Researcher: A phenylalanine on a loop marks one end of the site on our target, a DUF4365 domain-containing protein from Streptomyces. The binder is a 70-residue minibinder.

Target sequence: MMEQLQEGYVSSVAASAGCSAEVIGKDTFGVDVQFIRPAATHLGQEGLLFAQLKCTTQVVPDRSTKSFQYRFSKREYFEGLAASRSYPKKILIVMTVPYEQLGWTEVVNGGLLVKRECYWAHLEGQTSKLVKPVIDVPTENIFDANALIKIMERQDRGELLDG

Starting binder: NEAIIRALLRLREVVRRAIGAVQKMINRVEQIIDRDPGDRRAKRILELLEDIQEMLIEAFQEANKLLPSQ

A model of the two together, with the target as the first chain:
Amino acid sequence: MMEQLQEGYVSSVAASAGCSAEVIGKDTFGVDVQFIRPAATHLGQEGLLFAQLKCTTQVVPDRSTKSFQYRFSKREYFEGLAASRSYPKKILIVMTVPYEQLGWTEVVNGGLLVKRECYWAHLEGQTSKLVKPVIDVPTENIFDANALIKIMERQDRGELLDG
Amino acid sequence: NEAIIRALLRLREVVRRAIGAVQKMINRVEQIIDRDPGDRRAKRILELLEDIQEMLIEAFQEANKLLPSQ
């Protein structure tokens, strides 16, 4: 059920960024979502970005800190994200979710609040010897429409995604 | 030449759809291997699918480059 909440979040963010999000799988070691940026003109470039989606109720990030830790339940998730690839890049998207299911959404004045946020990380080149790897997710890496636009633009230019 | 441009646009579209479909197959085979790590046939299929995916991604990128403007 948390995965469904996150799919709604990332689909909404993708729409705001002018992209589509195609859900490819759930709870897989591979790619959970493919983001597609359409060409701006009929001759323009299209873009692709892969993502692995994860949810947690165990972390409430303190925005005064630089990062929070996420532990993978299986090493294979980490390995797929850490593996070298030239294109498309594959990012991790972690959603922090309230423990109480009724609190996952709230209708507020003028909108629907989906709690709490997704954060993103690009793990390519990282290593770990742990059976259940732990990584740092920067608290500044909020996954919103501007983040998705910037990630895909940086990929198109061959730049580091965290920049 | 408009005929070549239309062919490139169609190729990119078909290849993009194939990338998605192949990724779904990769995900399913990876689940099979997770449940049975000794399944040699599944591992061979995964290698083939990953090779196909690499070729499709290269075709997608080449089609993007061959279109005449950005």

Modeller: That is target F29. The binder's first helix runs from the target's loop around E46, across strands bearing L48 and F50, to F29, while its second helix meets target Y87. All structures and binding effects here are computed, judged from predicted interfaces rather than measured.

Researcher: What is the predicted verdict on G20F+P68Q in the binder: a help, a hindrance, or neither?

Modeller: A large help, and it becomes the incumbent. In the first helix, G20 only grazes target Q34, whereas F20 lies against target E22, V23, I24 and Q34, plausibly filling space that glycine leaves empty. Q68, like the proline before it, merely brushes the loop around target L43, though binder I5 and Q70 now rest on that leucine. Neither mutation is tested alone, so the credit cannot be divided.

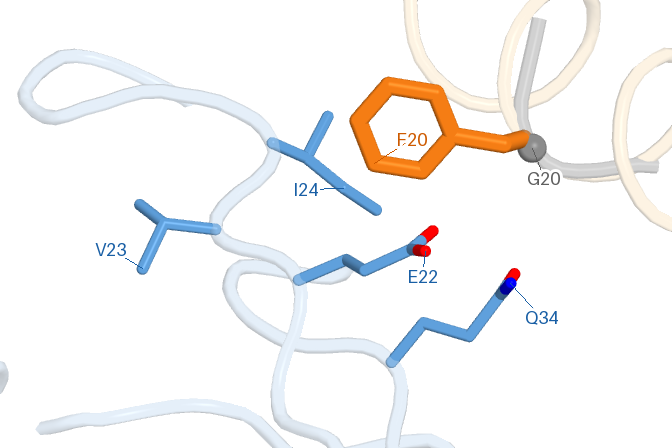
G20F beside target E22, V23, I24 and Q34, with the old side chain gray, the new one orange and target residues blue. In every panel, a dashed line is a polar contact in that particular model; only those that persist from model to model count as bonds in the text.

Researcher: Tell me whether the I52T variant gains or loses predicted affinity.

Modeller: Neither; it is about unchanged, and the incumbent stays. This second-helix position makes no lasting contact with the target as isoleucine or threonine, which probably explains the indifference.

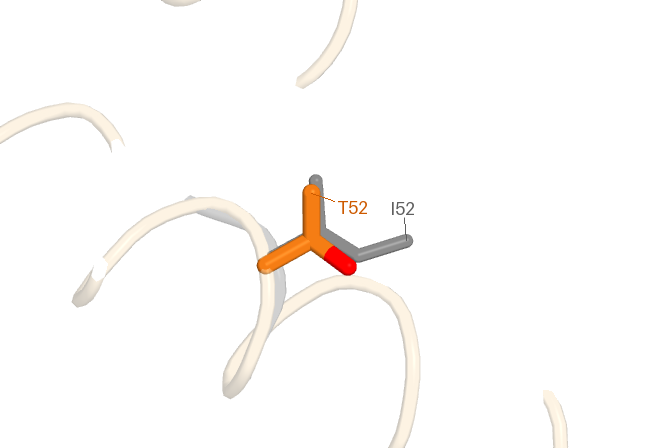
I52T, with no target residue near enough to draw.

Researcher: Does L67F raise, lower or preserve modelled binding?

Modeller: It lowers it sharply. L67, at the end of the second helix, rests on target L43, but phenylalanine finds no steady partner. Binder I5 also loses target L43, and F20 loses target Q34. The rigid ring seems a poor fit where two leucines nestle together.

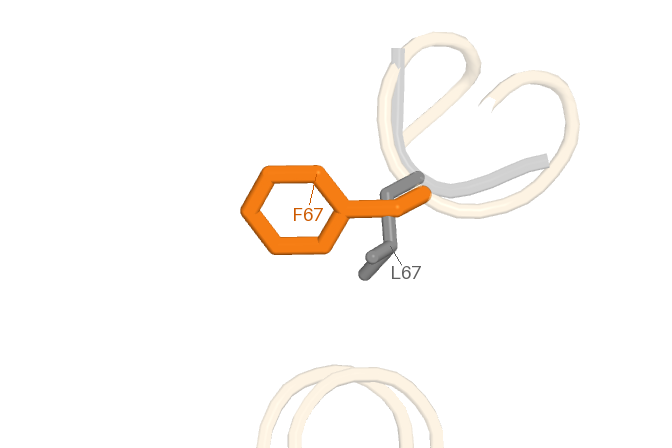
L67F, with the old binder laid onto the new pose and no target residue near enough to draw.

Researcher: How would you describe the predicted impact of Q53E?

Modeller: Strongly negative, most likely, and the binder can no longer be placed reliably. Q53, in the second helix, only skims target F50, so its contacts explain little. A charge may be costly so near a hydrophobic surface.

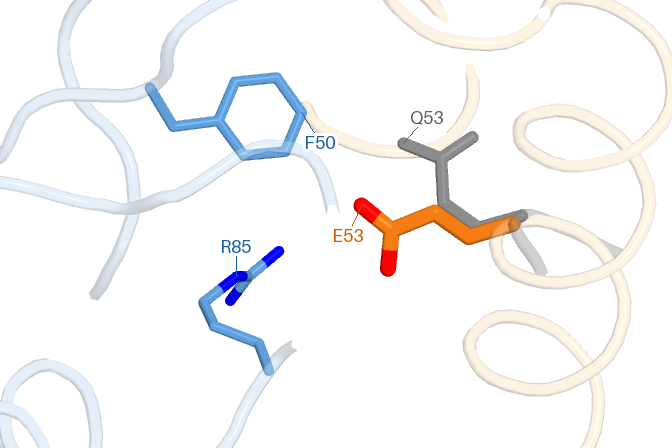
Q53E near target F50 and R85, with the variant laid onto the earlier design's pose.

Researcher: Is the expected effect of I19W on affinity positive, negative or null?

Modeller: Very negative. I19 sits in the middle of the first helix against target L48, and with tryptophan no dependable arrangement emerges. The large indole probably cannot fit between helix and strand.

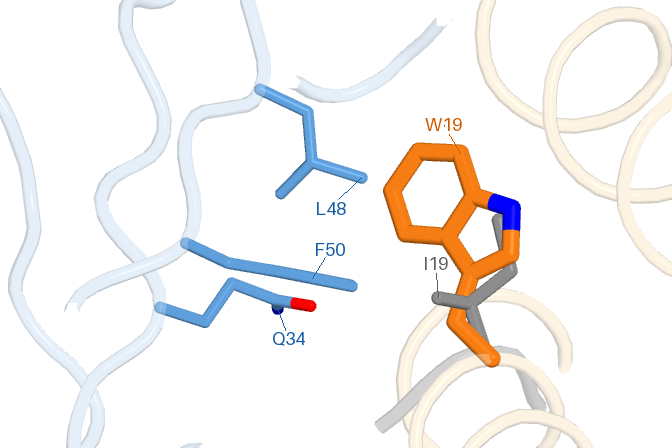
I19W with target Q34, L48 and F50.

Researcher: Is N27F+D34Y+Q61S+L67V likely to make the binder stickier?

Modeller: No, it is predicted to be far less sticky, with an uncertain placement. In the incumbent, N27 grazes target I24, and D34 forms a salt bridge with target K74 while lying near the like-charged E76. Binder Q61 leans on target Y87, and L67 on target L43. Both helices change at once, so no single mutation can be blamed.

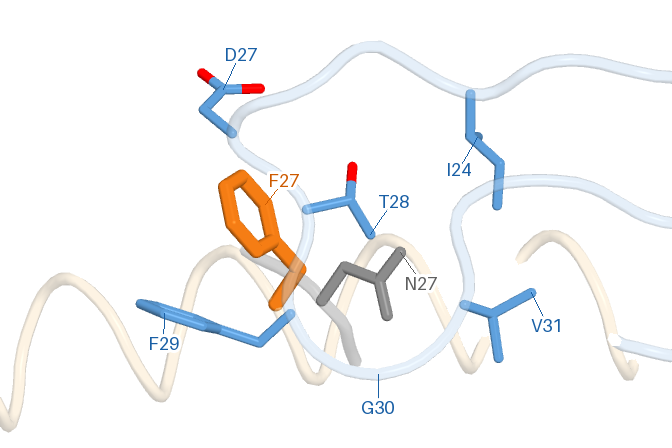
N27F with target I24, D27, T28, F29, G30 and V31.

Researcher: Could you give me the computed verdict on Q23E?

Modeller: A major hindrance. Binder Q23, in the first helix, lies against target I24 and F50, and glutamate keeps those same partners, so the contacts do not explain it. The shapes are similar, which suggests the cost lies in shielding a negative charge from water against nonpolar side chains.

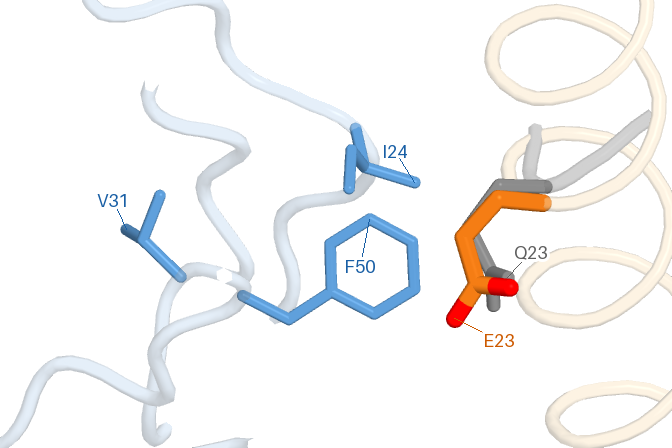
Q23E with target I24, V31 and F50.

Researcher: Does the I57A variant gain or lose affinity in the prediction?

Modeller: It gains, and takes over as the incumbent. I57, in the second helix, presses on target Y87 and P88. Alanine keeps only Y87, yet binder I19 now reaches target F50. Trimming the side chain may let the helices settle more snugly on the strands.

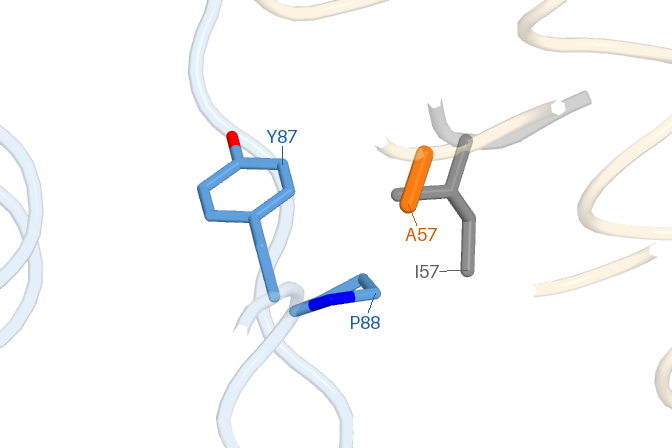
I57A with target Y87 and P88.

Researcher: Indicate whether R12N+L67V raises, lowers or preserves predicted binding.

Modeller: It lowers it greatly. R12, in the first helix, hydrogen-bonds to the backbone of target G44 and lies along target E46, forming a salt bridge. Short, neutral asparagine hardly reaches E46. Valine at binder position 67 meets target G44 instead of L43, while binder I5 loses target L43 and I19 loses target L48. Either mutation could be loosening this end of the interface.

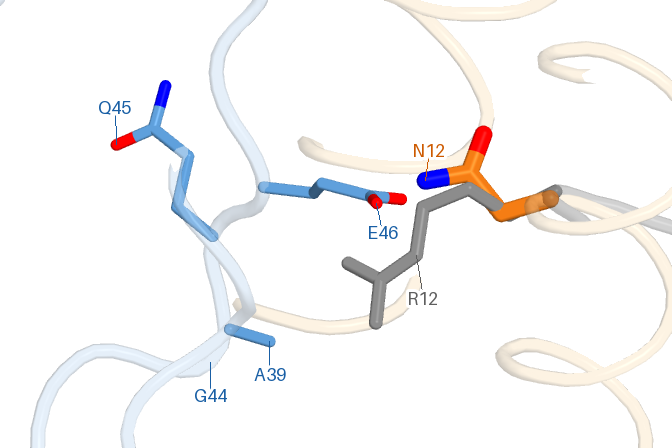
R12N with target A39, G44, Q45 and E46.

Researcher: What impact is F20P+N27R+F60W+Q70L expected to have?

Modeller: A heavily negative one, leaving no trustworthy model of the complex. In the incumbent, F20 covers target E22, I24 and Q34, and N27 touches target T28 and hydrogen-bonds to the backbone of target V31. F60 sits against target E46, L48 and Y87, while Q70, in the tail, just brushes target L43. Proline in mid-helix is a natural suspect, but the bulkier arginine and tryptophan could also be responsible.

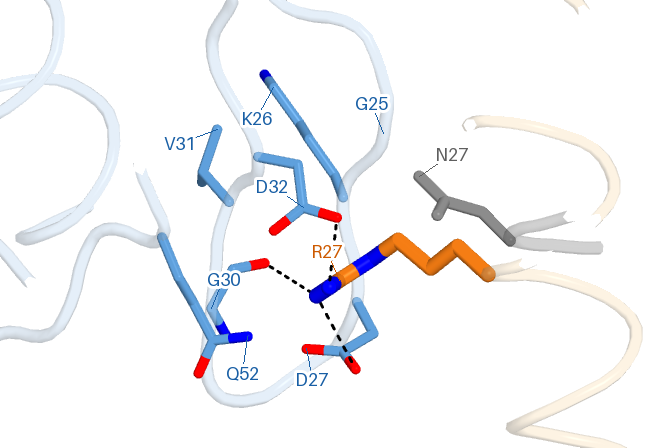
N27R with target G25, K26, D27, G30, V31, D32 and Q52.

Researcher: Is the modelled effect of L9H+E30K+Q31D+D34F positive, negative or null?

Modeller: Positive, so this is the new incumbent. All are in the first helix. Where L9 grazes target H42, H9 packs against it and hydrogen-bonds to its backbone. K30 rests on target F29, which E30 only skims. D31 gives up glutamine's hydrogen bond to the backbone of target D27 and just brushes F29.

F34 sacrifices aspartate's salt bridge with target K74, but lies against target F29, K74 and E76, and removes a negative charge beside E76. Better packing and less repulsion could both contribute, though no mutation is isolated.

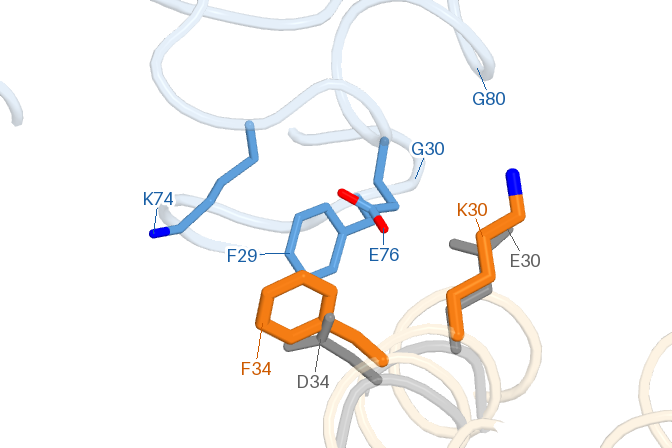
D34F and E30K with target F29, G30, K74, E76 and G80.

Researcher: Is K30L+Q61R likely to make the binder stickier?

Modeller: No, the prediction is much less sticky, and the binder's position becomes doubtful. The mutations replace K30, which lies on target F29, and Q61, which lies on target Y87. One removes a positive charge and the other adds one, and the contacts cannot say which matters.

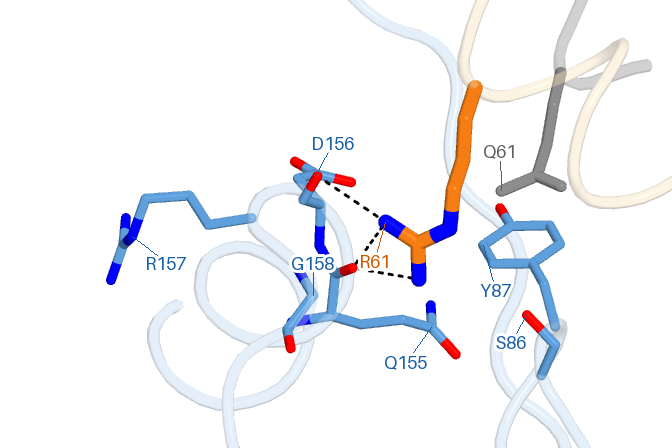
Q61R with target S86, Y87, Q155, D156, R157 and G158.

Researcher: And the predicted verdict on F60K: help, hindrance or neither?

Modeller: A severe hindrance, with no convincing fit to the target. F60, in the second helix, sits among target E46, L48 and Y87. Lysine might in principle pair with the glutamate, but it offers no broad nonpolar face to the leucine and tyrosine, and that packing appears to matter more.

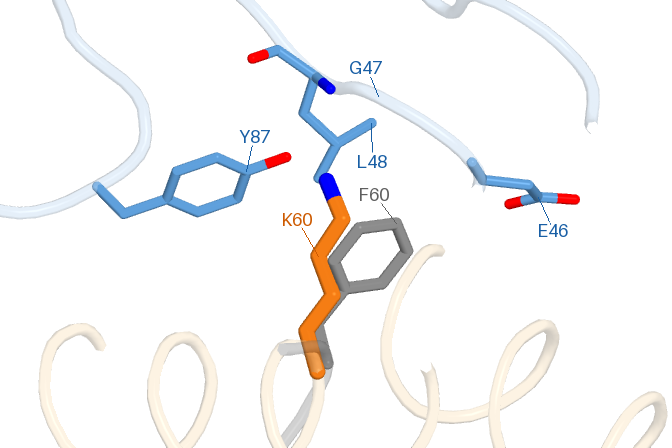
F60K near target E46, G47, L48 and Y87, with the variant laid onto the earlier design's pose.

Researcher: Tell me whether R16K+L67Y gains or loses computed affinity.

Modeller: It loses a great deal. In the first helix, K16 keeps arginine's packing on target I36 and L48 and its salt bridge with target E46, but Y67 lets go of target L43. The binder shifts, H9 loses target H42, and R12 no longer packs along E46. The echo of L67F points toward the tyrosine, without clearing the lysine.

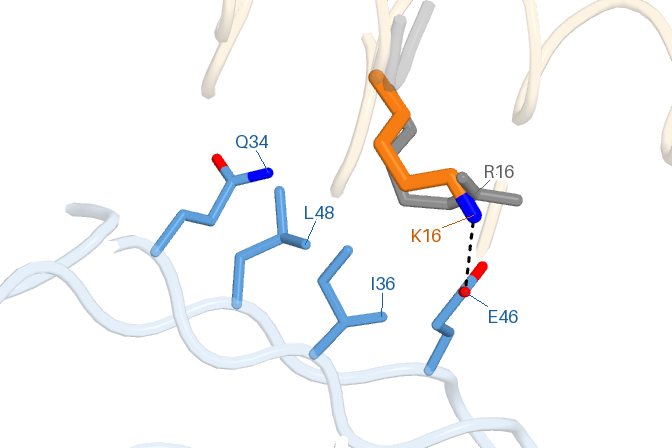
R16K with target Q34, I36, E46 and L48.

Researcher: Does R12A raise, lower or preserve binding in the model?

Modeller: It lowers it. Alanine hardly touches target E46, and both the salt bridge and the hydrogen bond to target G44 disappear. Binder H9 also stops packing on target H42, and L67 and Q70 leave target L43. This mutation stands alone, so it suggests the arginine steadies the neighbouring contacts too.

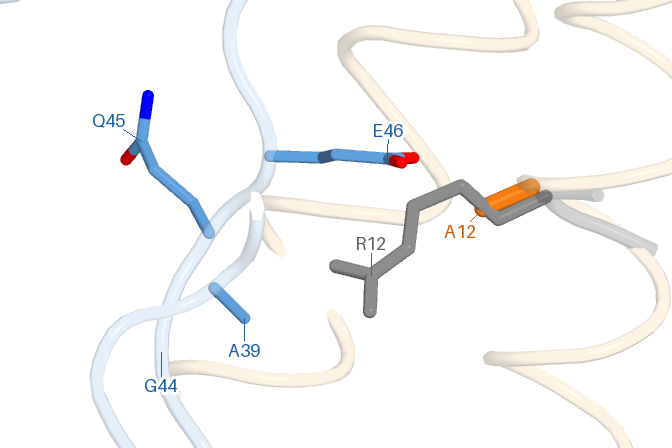
R12A with target A39, G44, Q45 and E46.

Researcher: How would you describe the predicted impact of H9V+F34D+A57F+Q68P?

Modeller: Strongly negative, most likely. V9 loses histidine's hydrogen bond and packing with target H42. D34 keeps target F29 and restores the salt bridge with target K74, while F57 spreads from target Y87 onto F50 and P88. P68, like glutamine, only skims the loop around target L43. Meanwhile binder R16 loses target L48, and L67 loses target L43. Bulk at position 57 may prop the helices away, consistent with I57A, but the causes are entangled.

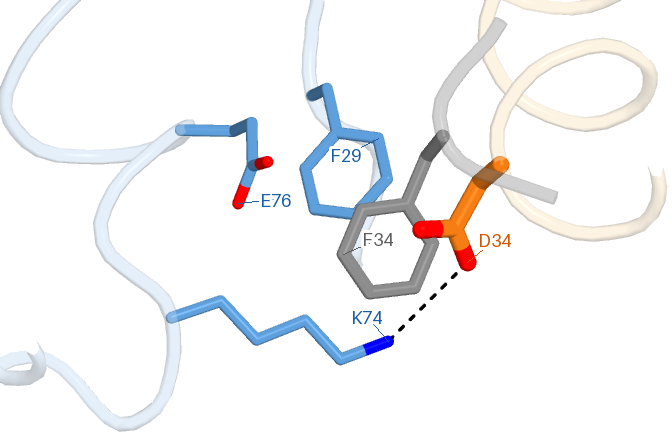
F34D with target F29, K74 and E76.

Researcher: Which design comes out best overall?

Modeller: The incumbent carrying G20F+P68Q, I57A and L9H+E30K+Q31D+D34F. Its interface is modelled with confidence, and it is predicted to bind far better than the starting design.

Final binder: NEAIIRALHRLREVVRRAIFAVQKMINRVKDIIFRDPGDRRAKRILELLEDIQEMLAEAFQEANKLLQSQ

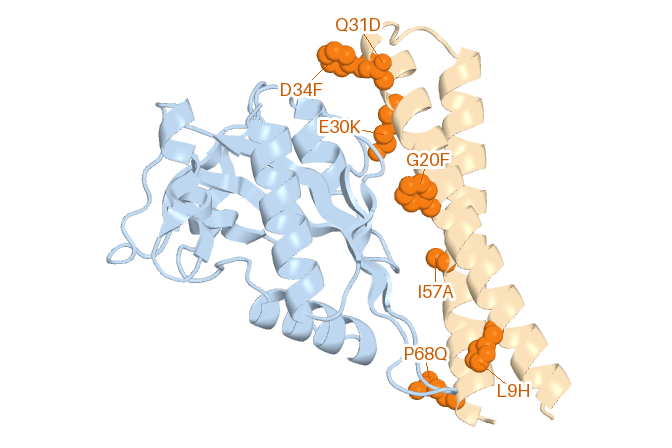
The whole final complex, with the target pale blue, the binder pale orange and side chains that differ from the start as orange spheres.

Researcher: So what does this target want from a binder?

Modeller: The predictions favor a closely fitted nonpolar centre with polar anchors around it. In the binder, that means a moderately sized I19 on target F50, neutral Q23 beside it, aromatic F60 on target L48 and Y87, and a small residue at 57. At one end they favor arginine at 12, reaching target E46 and the G44 backbone, and leucine at 67 against target L43.

Support for binder F20 on the strand around target E22, H9 on target H42, and K30 and F34 on target F29 comes only from combined mutations. Binder R16, N27, Q61 and N64 also keep contacts in the final model, but are never tested singly.

The predictions argue against negative charge at binder positions 23 and 53, tryptophan at 19, lysine at 60, aromatic rings at 67, and shortening R12. Around target L48, F50 and Y87, they favor a side chain that fits over one that simply touches more.